# Side-chain changes in a nanobody against a Rap1a domain protein

The target is the Rap1a immunity protein domain-containing protein from Bosea sp. 124.

Target sequence: MSVFRANTIALYLPLYFLGALVIANDVSAQTLTAGVVMEKMEAGDRYTYVAGIVEGLAHARFVKDNKDTQGRACIYTWFYDDKATLPKIYAAFEKYPGTLPGAVVGALAATKCGV

Starting nanobody, numbered sequentially along the chain: DVQLVESGGGLVQAGGSLRLSCAASGFTVEDYFMYWGRQAPGKGREWVSGIVKNVDVTAYASSVKGRFTISRDNAKNTLYLQMNNLKPEDTALYYCVKGTSTRFLSFKSVSDNDYWGQGTQVTVSS

A model of the two together, with the target as the first chain:
């Protein structure tokens, strides 16, 4: 279907957009957003999910730093030892509910511990 | 030296309540992932409930959810388990367990490598 038939396609675009929206909705239903994490997860499961993200970020930082442990240790200390971190993460999930949780947590970790 | 002293167990009729206490010494309870485990006669150790270090996030086994409440008193360095609407199947030796201080590994499962107290017996009669 050519781009130049867009005007004729635009007259029928409600049907094609509805079909495409249905297909896109099926794909996006597999994605956990920050808002879904806050709405649908019990507190213990939410904590475990976020801790898993942090563990992945910490290991990725260790690899990026050629096995230097300082950046990884900063991320661990930031998450496990700072009582303010978890409430800050949850507040950010509430503020940006359509965003991927890993992107939110990664941004907060980078603000504290660099990249 | 690390010590965990559980108390508050006993014999209670079904539907009754008990409050278990775990007085900790040699470490600060708030700095560790802490949990309650139990072992019924002839069965393995079962994770019952856990509480996250530094924050008041709790989790419960499905068999006890809505009936049991874990809590922590940092001023007394003590962990609690309030058990309501007790059932005969809750009969077990209940253990306070000191988990890790880093990473979340012992939050929702038992580990024999964690530090286990001596336990307090809970017996629920029908």
């Amino acid at each position: 279907m050519s781009v130049f038939r867009a005007n004729t396609i635009a007259l029928y675009l409600p049907l094609y957009f509805l079909g495409a929206l249905v297909i896109a909705n099926d794909v996006s239903a597999q994605t956990l957003t920050a808002g879904v994490v806050m709405e649908k997860m019990e507190a213990g499961d939410r904590y475990t999910y976020v801790a898993g993200i942090v563990e992945g970020l910490a290991h990725a930082r260790f690899v990026k730093d050629n096995k230097d442990t300082q950046g990884r240790a900063c991320i661990y200390t930031w998450f496990y030892d700072d009582k303010a971190t978890l409430p800050k993460i949850y507040a950010a999930f509430e503020k940006y509910p359509g965003t991927l949780p890993g992107a939110v947590v990664g941004a907060l970790a980078a603000t504290k511990c660099g990249v | 030296d690390v010590q965990l002293v559980e108390s508050g167990g006993g014999l209670v009729q079904a539907g009754g309540s008990l409050r278990l206490s775990c007085a900790a010494s040699g470490f600060t309870v708030e700095d560790y992932f802490m949990y309650w485990g139990r072992q019924a006669p002839g069965k393995g150790r079962e994770w019952v409930s856990g509480i996250v270090k530094n924050v008041d996030v709790t989790a419960y086994a499905s068999s006890v959810k809505g009936r049991f409440t874990i809590s922590r008193d940092n001023a007394k360095n003590t962990l609690y388990l309030q058990m309501n609407n007790l059932k005969p199947e809750d009969t077990a030796l209940y253990y306070c367990v000191k988990g890790t201080s880093t990473r979340f590994l012992s939050f929702k499962s038992v580990s024999d490598n964690d530090y286990w107290g001596q336990g307090t017996q809970v017996t629920v009669s029908s």

All structures and binding outcomes here are predictions, with no measured affinities behind them.

## 1. K53L

The nanobody's Lys53, in CDR2, forms a salt bridge with target Asp81, and K53L substitutes an uncharged leucine. Predicted affinity is far lower than for the starting design, which remains the running best. The variant cannot be placed reliably on the target, so loss of the charge pair is only a plausible explanation.

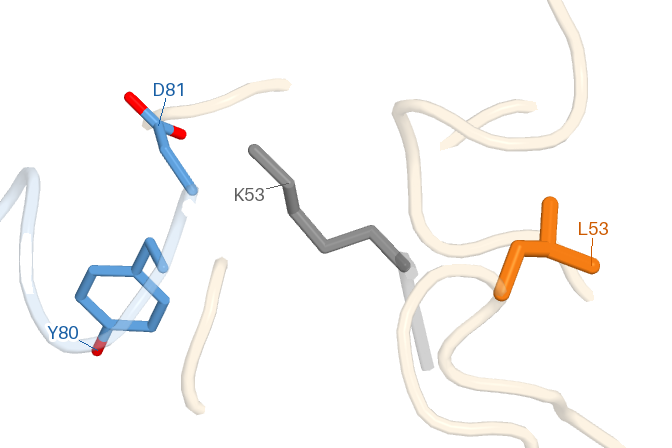
K53L near target Tyr80 and Asp81, with the old side chain gray, the new one orange and target residues blue. Here and below, any dashes link polar atoms that lie close in one sampled model; the description keeps to bonds found in a majority of the models.

## 2. N54K and S101A

Asn54 in CDR2 hydrogen-bonds to the backbone of target Tyr80 and rests against Lys83, while Ser101 in CDR3 grazes target Asp81. With N54K and S101A, the variant comes out ahead in the prediction and becomes the running best.

Lys54 lies against target Asp81 and Lys83, binder Val55 also reaches Lys83, and Ala101 makes no lasting contact. A positive charge near Asp81 may help, but neither change can be credited separately.

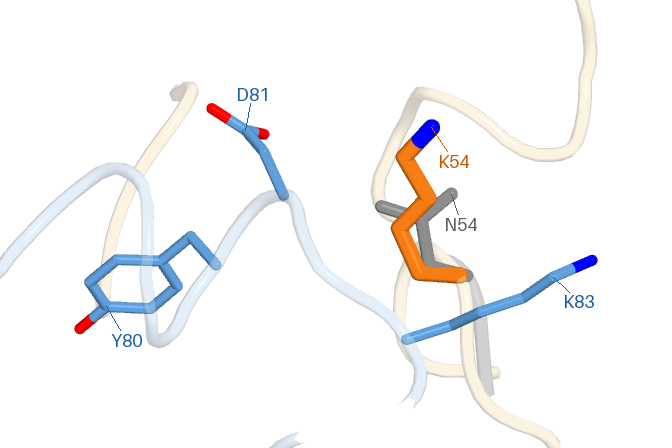
N54K beside target Tyr80, Asp81 and Lys83.

## 3. F33I and V57T

F33I removes a CDR1 ring that touches target Tyr47 and Tyr80. V57T introduces a hydroxyl where CDR2 meets target Ala43 and Tyr47. The predicted effect is negative, and both are dropped.

Thr57 keeps the valine's partners, but Ile33 has no stable contact, and binder Phe107 loses Tyr47. This suggests a disrupted aromatic cluster, though the paired changes leave the cause open.

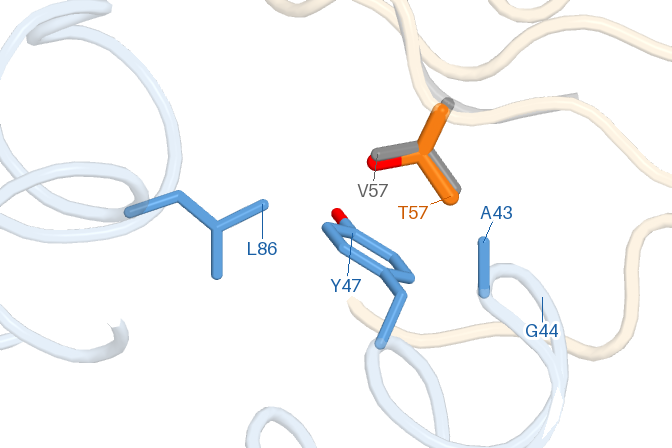
V57T among target Ala43, Gly44, Tyr47 and Leu86.

## 4. K54I and V57Y

In CDR2, K54I replaces the lysine beside target Asp81 and Lys83, and V57Y enlarges the valine on target Ala43 and Tyr47. This variant scores far below the running best and is discarded. No dependable binding arrangement emerges; lost charge, added bulk or both could be responsible.

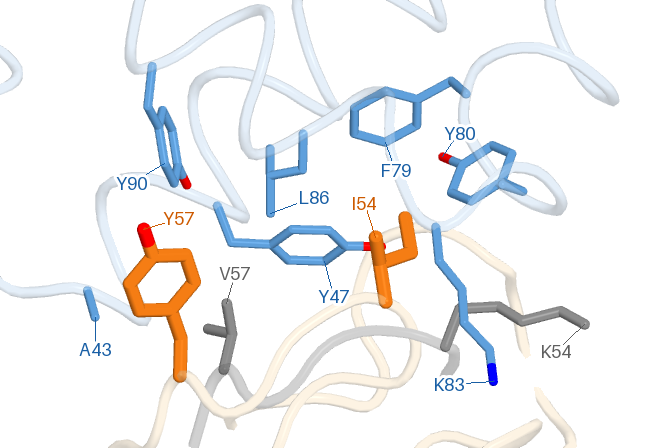
K54I and V57Y, with target residues including Ala43, Tyr47, Tyr80 and Lys83.

## 5. F33I

F33I now appears alone, replacing the binder ring that meets target Tyr47 and Tyr80. Predicted affinity is lower, so Phe33 stays. Again Ile33 fails to hold a contact, and binder Phe107 parts from Tyr47, showing that these losses do not require V57T. Isoleucine is hydrophobic but probably lacks the reach and flat face to span the tyrosines.

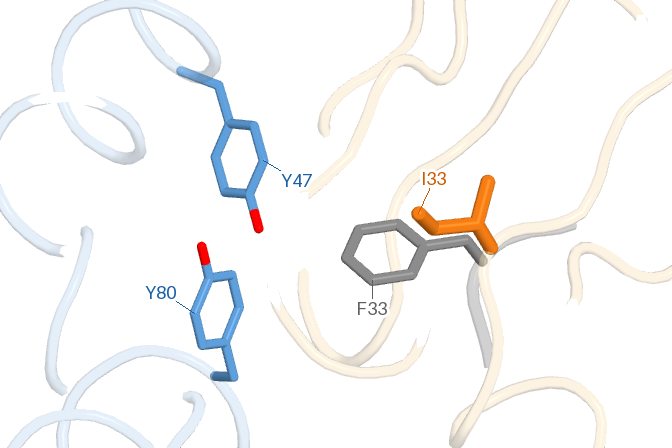
F33I with target Tyr47 and Tyr80.

## 6. T102Y

Thr102 in CDR3 only brushes target Tyr80, and T102Y puts a large aromatic side chain there. The variant scores above the running best and takes its place.

Tyr102 itself has no persistent target contact in this model. Elsewhere, binder Phe107 gains target Thr48, while binder Val57 loses target Tyr47. The benefit may be indirect, as the contacts do not clearly explain it.

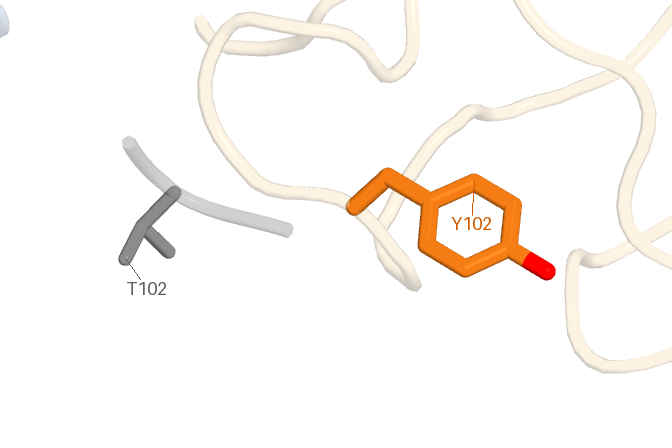
T102Y, with the old binder laid onto the new pose and no target residue close enough to draw.

## 7. L105P and K108R

Both changes fall in CDR3: L105P replaces a leucine resting on target Thr48, and K108R replaces a lysine paired with target Asp45. Together they come out behind in the prediction and are not kept.

Arg108 retains the salt bridge and adds hydrogen bonds to target Thr48 and the Gly44 backbone. However, Pro105 and binder Phe107 lose hold of Thr48, and binder Val55 leaves target Leu86. The lost packing may outweigh the new bonds.

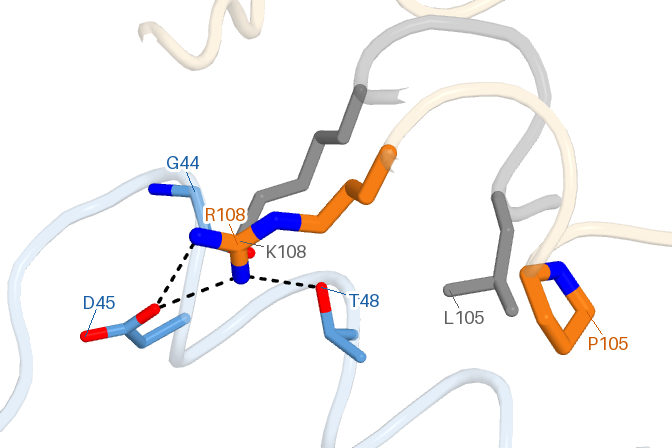
K108R and L105P near target Gly44, Asp45 and Thr48.

## 8. L105P

On its own, L105P exchanges the binder leucine on target Thr48 for proline. The predicted effect is strongly negative, and Leu105 remains.

Pro105 makes no sustained contact, binder Phe104 stops packing against target Tyr80, and binder Phe107 leaves Thr48. Proline restricts the backbone and lacks an amide hydrogen, so it may distort the loop that presents both rings.

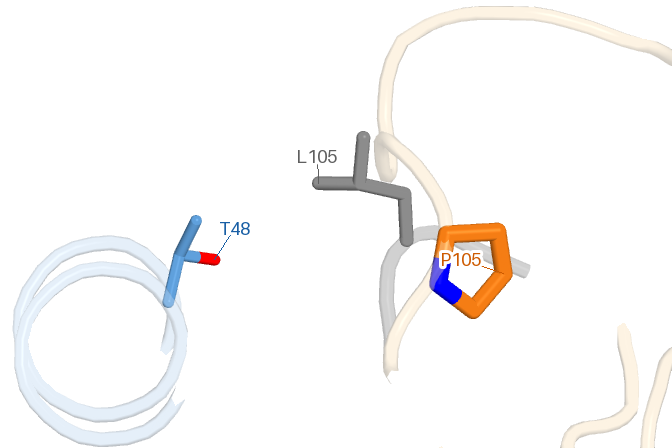
L105P beside target Thr48.

## 9. F104H

Phe104 in CDR3 nestles against target Thr48, Ala51, Glu55 and Tyr80. F104H substitutes a smaller, more polar ring. Predicted affinity is much lower, and the change is rejected.

His104 keeps Thr48 and Ala51 and hydrogen-bonds to Glu55, but no longer packs against Tyr80. Binder Val57 regains target Tyr47, while binder Phe107 loses Thr48. A hydrogen bond apparently cannot replace the hydrophobic fit of phenylalanine here.

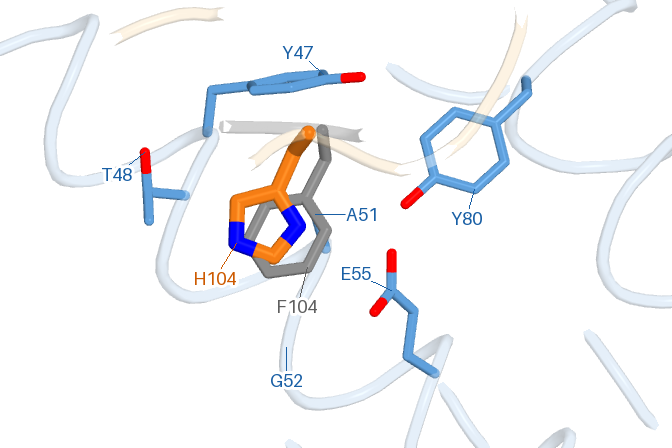
F104H among target residues including Thr48, Ala51, Glu55 and Tyr80.

## 10. K108R

K108R alone preserves the charge of the CDR3 lysine that pairs with target Asp45. The variant scores about level with the running best, which keeps Lys108.

Arg108 holds the salt bridge and hydrogen-bonds to target Thr48 and the Gly44 backbone, while binder Phe107 loses Thr48. The added bonds may bring little because they replace bonds to water.

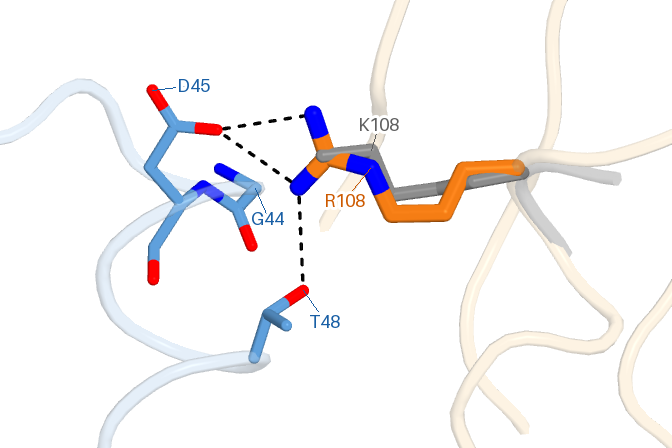
K108R with target Gly44, Asp45 and Thr48.

## 11. K54N and L105S

K54N restores the original CDR2 residue where lysine touches target Asp81 and Lys83. L105S swaps the CDR3 leucine on target Thr48 for a small polar residue. The pair falls behind in the prediction and is set aside.

Asn54 recovers its bond to the target Tyr80 backbone, but Ser105 has no regular partner. Binder Val55 loses Lys83, and binder Phe107 loses Thr48. Either change could account for the decline.

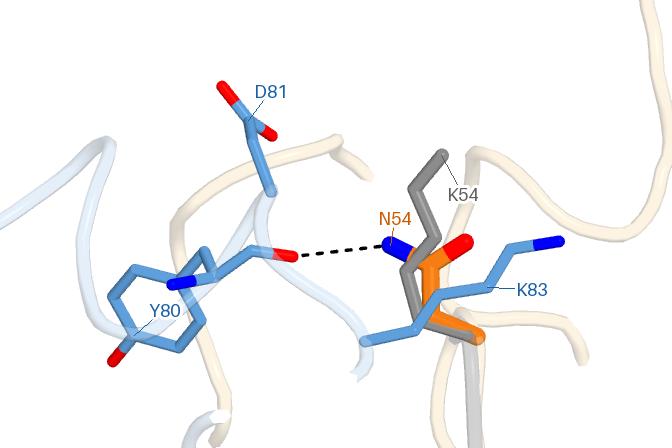
K54N near target Tyr80, Asp81 and Lys83.

## 12. G99R

Gly99 in CDR3 has no consistent contact with the target, and G99R gives it a long, charged side chain. Predicted affinity is higher, making this the running best.

Arg99 also stays off the target. Binder Arg103 now packs against and hydrogen-bonds to target Tyr76, and binder Val57 regains target Tyr47. Meanwhile, binder Phe104, Phe107 and Lys108 lose target Glu55, Thr48 and Asp45, respectively. Replacing a flexible glycine may settle the loop into a more useful shape.

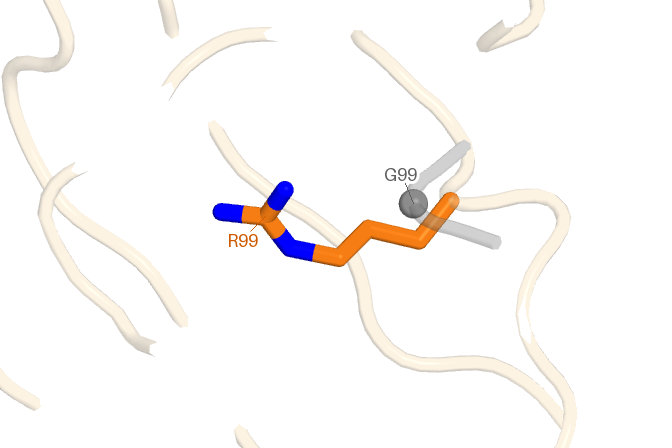
G99R, with no target residue near enough to be drawn.

## 13. Y102P

In the running best, Tyr102 of CDR3 now lies against target Tyr80 and Asp81 and hydrogen-bonds to the latter. Y102P has a negative predicted effect, so tyrosine stays. Pro102 only skims Tyr80, and binder Arg103 loses its hydrogen bond to target Tyr76. The missing side chain or the constrained backbone could explain this.

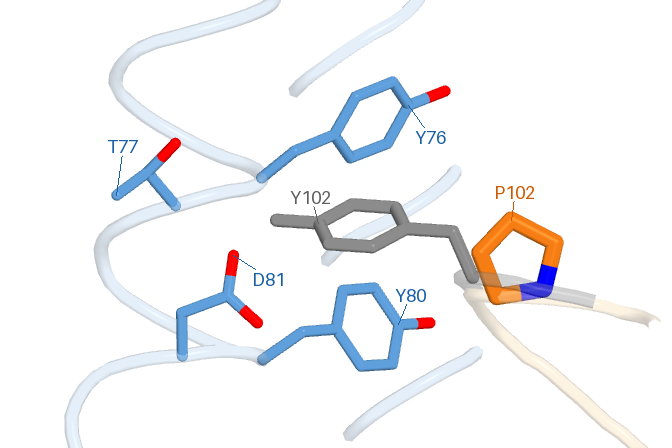
Y102P beside target Tyr76, Thr77, Tyr80 and Asp81.

## 14. V57Y

V57Y alone enlarges the CDR2 valine that sits on target Ala43 and Tyr47. The variant comes out far behind in the prediction and is dropped.

Tyr57 instead meets target Leu86, Pro87 and Tyr90. Binder Val55 shifts from Leu86 to Pro87, target Glu42 trades binder Lys65 for Lys108, and binder Phe104 loses Tyr47. The ring seems too large for the valine's site, which may also explain variant 4.

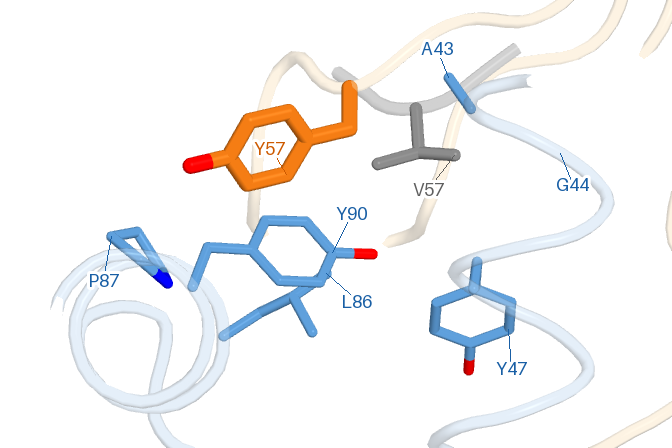
V57Y with target residues including Ala43, Tyr47, Leu86, Pro87 and Tyr90.

## 15. Y102S

Y102S keeps a hydroxyl but removes the CDR3 ring lying against target Tyr80 and Asp81. It scores below the running best and is not adopted.

Ser102 hardly reaches Tyr80, and binder Phe104 loses both its packing and its backbone hydrogen bond to that residue. Since threonine, proline and serine all trail tyrosine, the large ring probably matters, perhaps partly by supporting the loop.

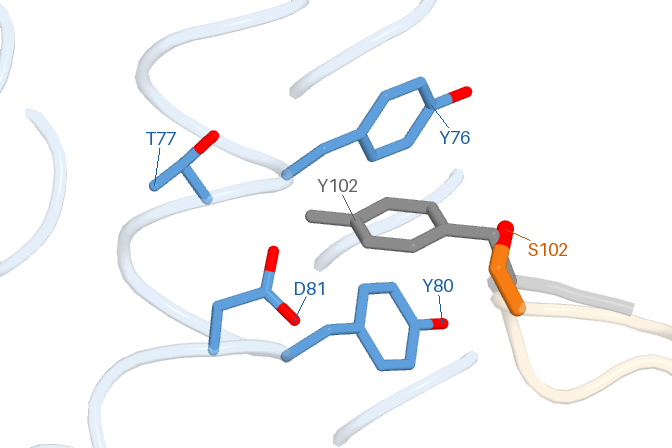
Y102S near target Tyr76, Thr77, Tyr80 and Asp81.

## 16. V52Y

Val52 in CDR2 touches target Tyr47, and V52Y places another aromatic ring there. Predicted affinity is far lower, so valine is retained. Tyr52 still meets Tyr47, but binder Phe104 and Phe107 both lose it, and Phe107 also leaves target Gly44. The added bulk likely crowds out CDR3.

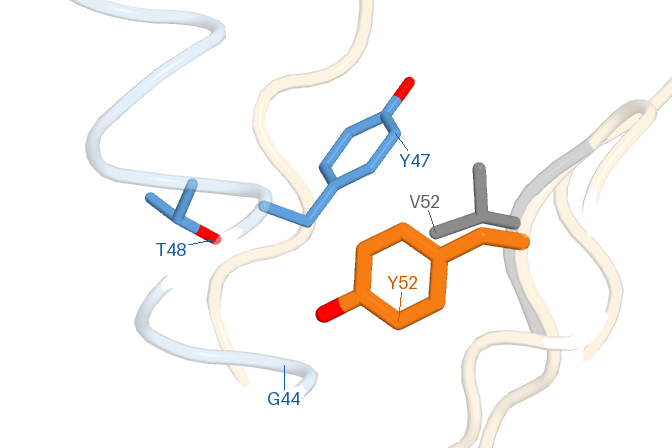
V52Y beside target Gly44, Tyr47 and Thr48.

## What the predictions favor

The overall best is variant 12, which carries N54K, G99R, S101A and T102Y. It scores far above the starting design, and its interface is predicted with confidence.

Final sequence: DVQLVESGGGLVQAGGSLRLSCAASGFTVEDYFMYWGRQAPGKGREWVSGIVKKVDVTAYASSVKGRFTISRDNAKNTLYLQMNNLKPEDTALYYCVKRTAYRFLSFKSVSDNDYWGQGTQVTVSS

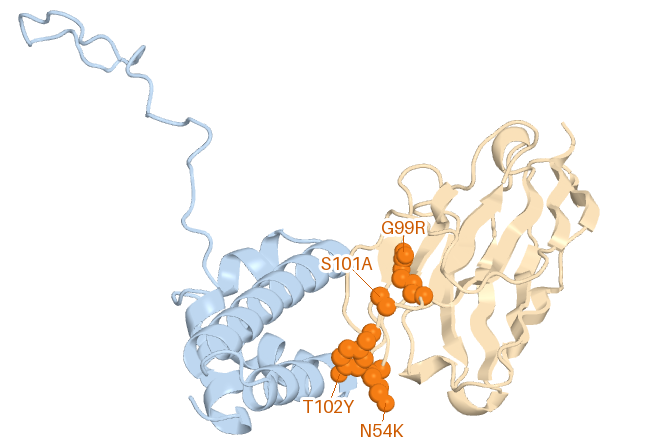
The whole final complex, with the target pale blue, the binder pale orange and side chains that differ from the start as orange spheres.

The predictions favor an aromatic core around target Tyr47 and Tyr80, supplied by binder Phe33, Phe104 and Phe107, with Tyr102 alongside. Compact valines suit binder positions 52 and 57, and leucine suits 105.

Around that core, the models favor complementary charges, particularly binder Lys53 opposite target Asp81, with Lys54 nearby. Binder Glu30, Lys65 and Arg103 pair with target Lys83, Glu42 and Glu55, respectively, though these positions are never varied. Arginine is preferred to glycine at binder position 99, apparently for an indirect reason.

The binder changes to avoid, according to the predictions, are replacing Lys53 with a hydrophobic residue, removing the ring at 33 or 102, making 104 polar, putting proline at 105, and adding bulky rings at 52 or 57. Extra hydrogen bonds at 104 or 108, which come with lost packing, bring no predicted gain.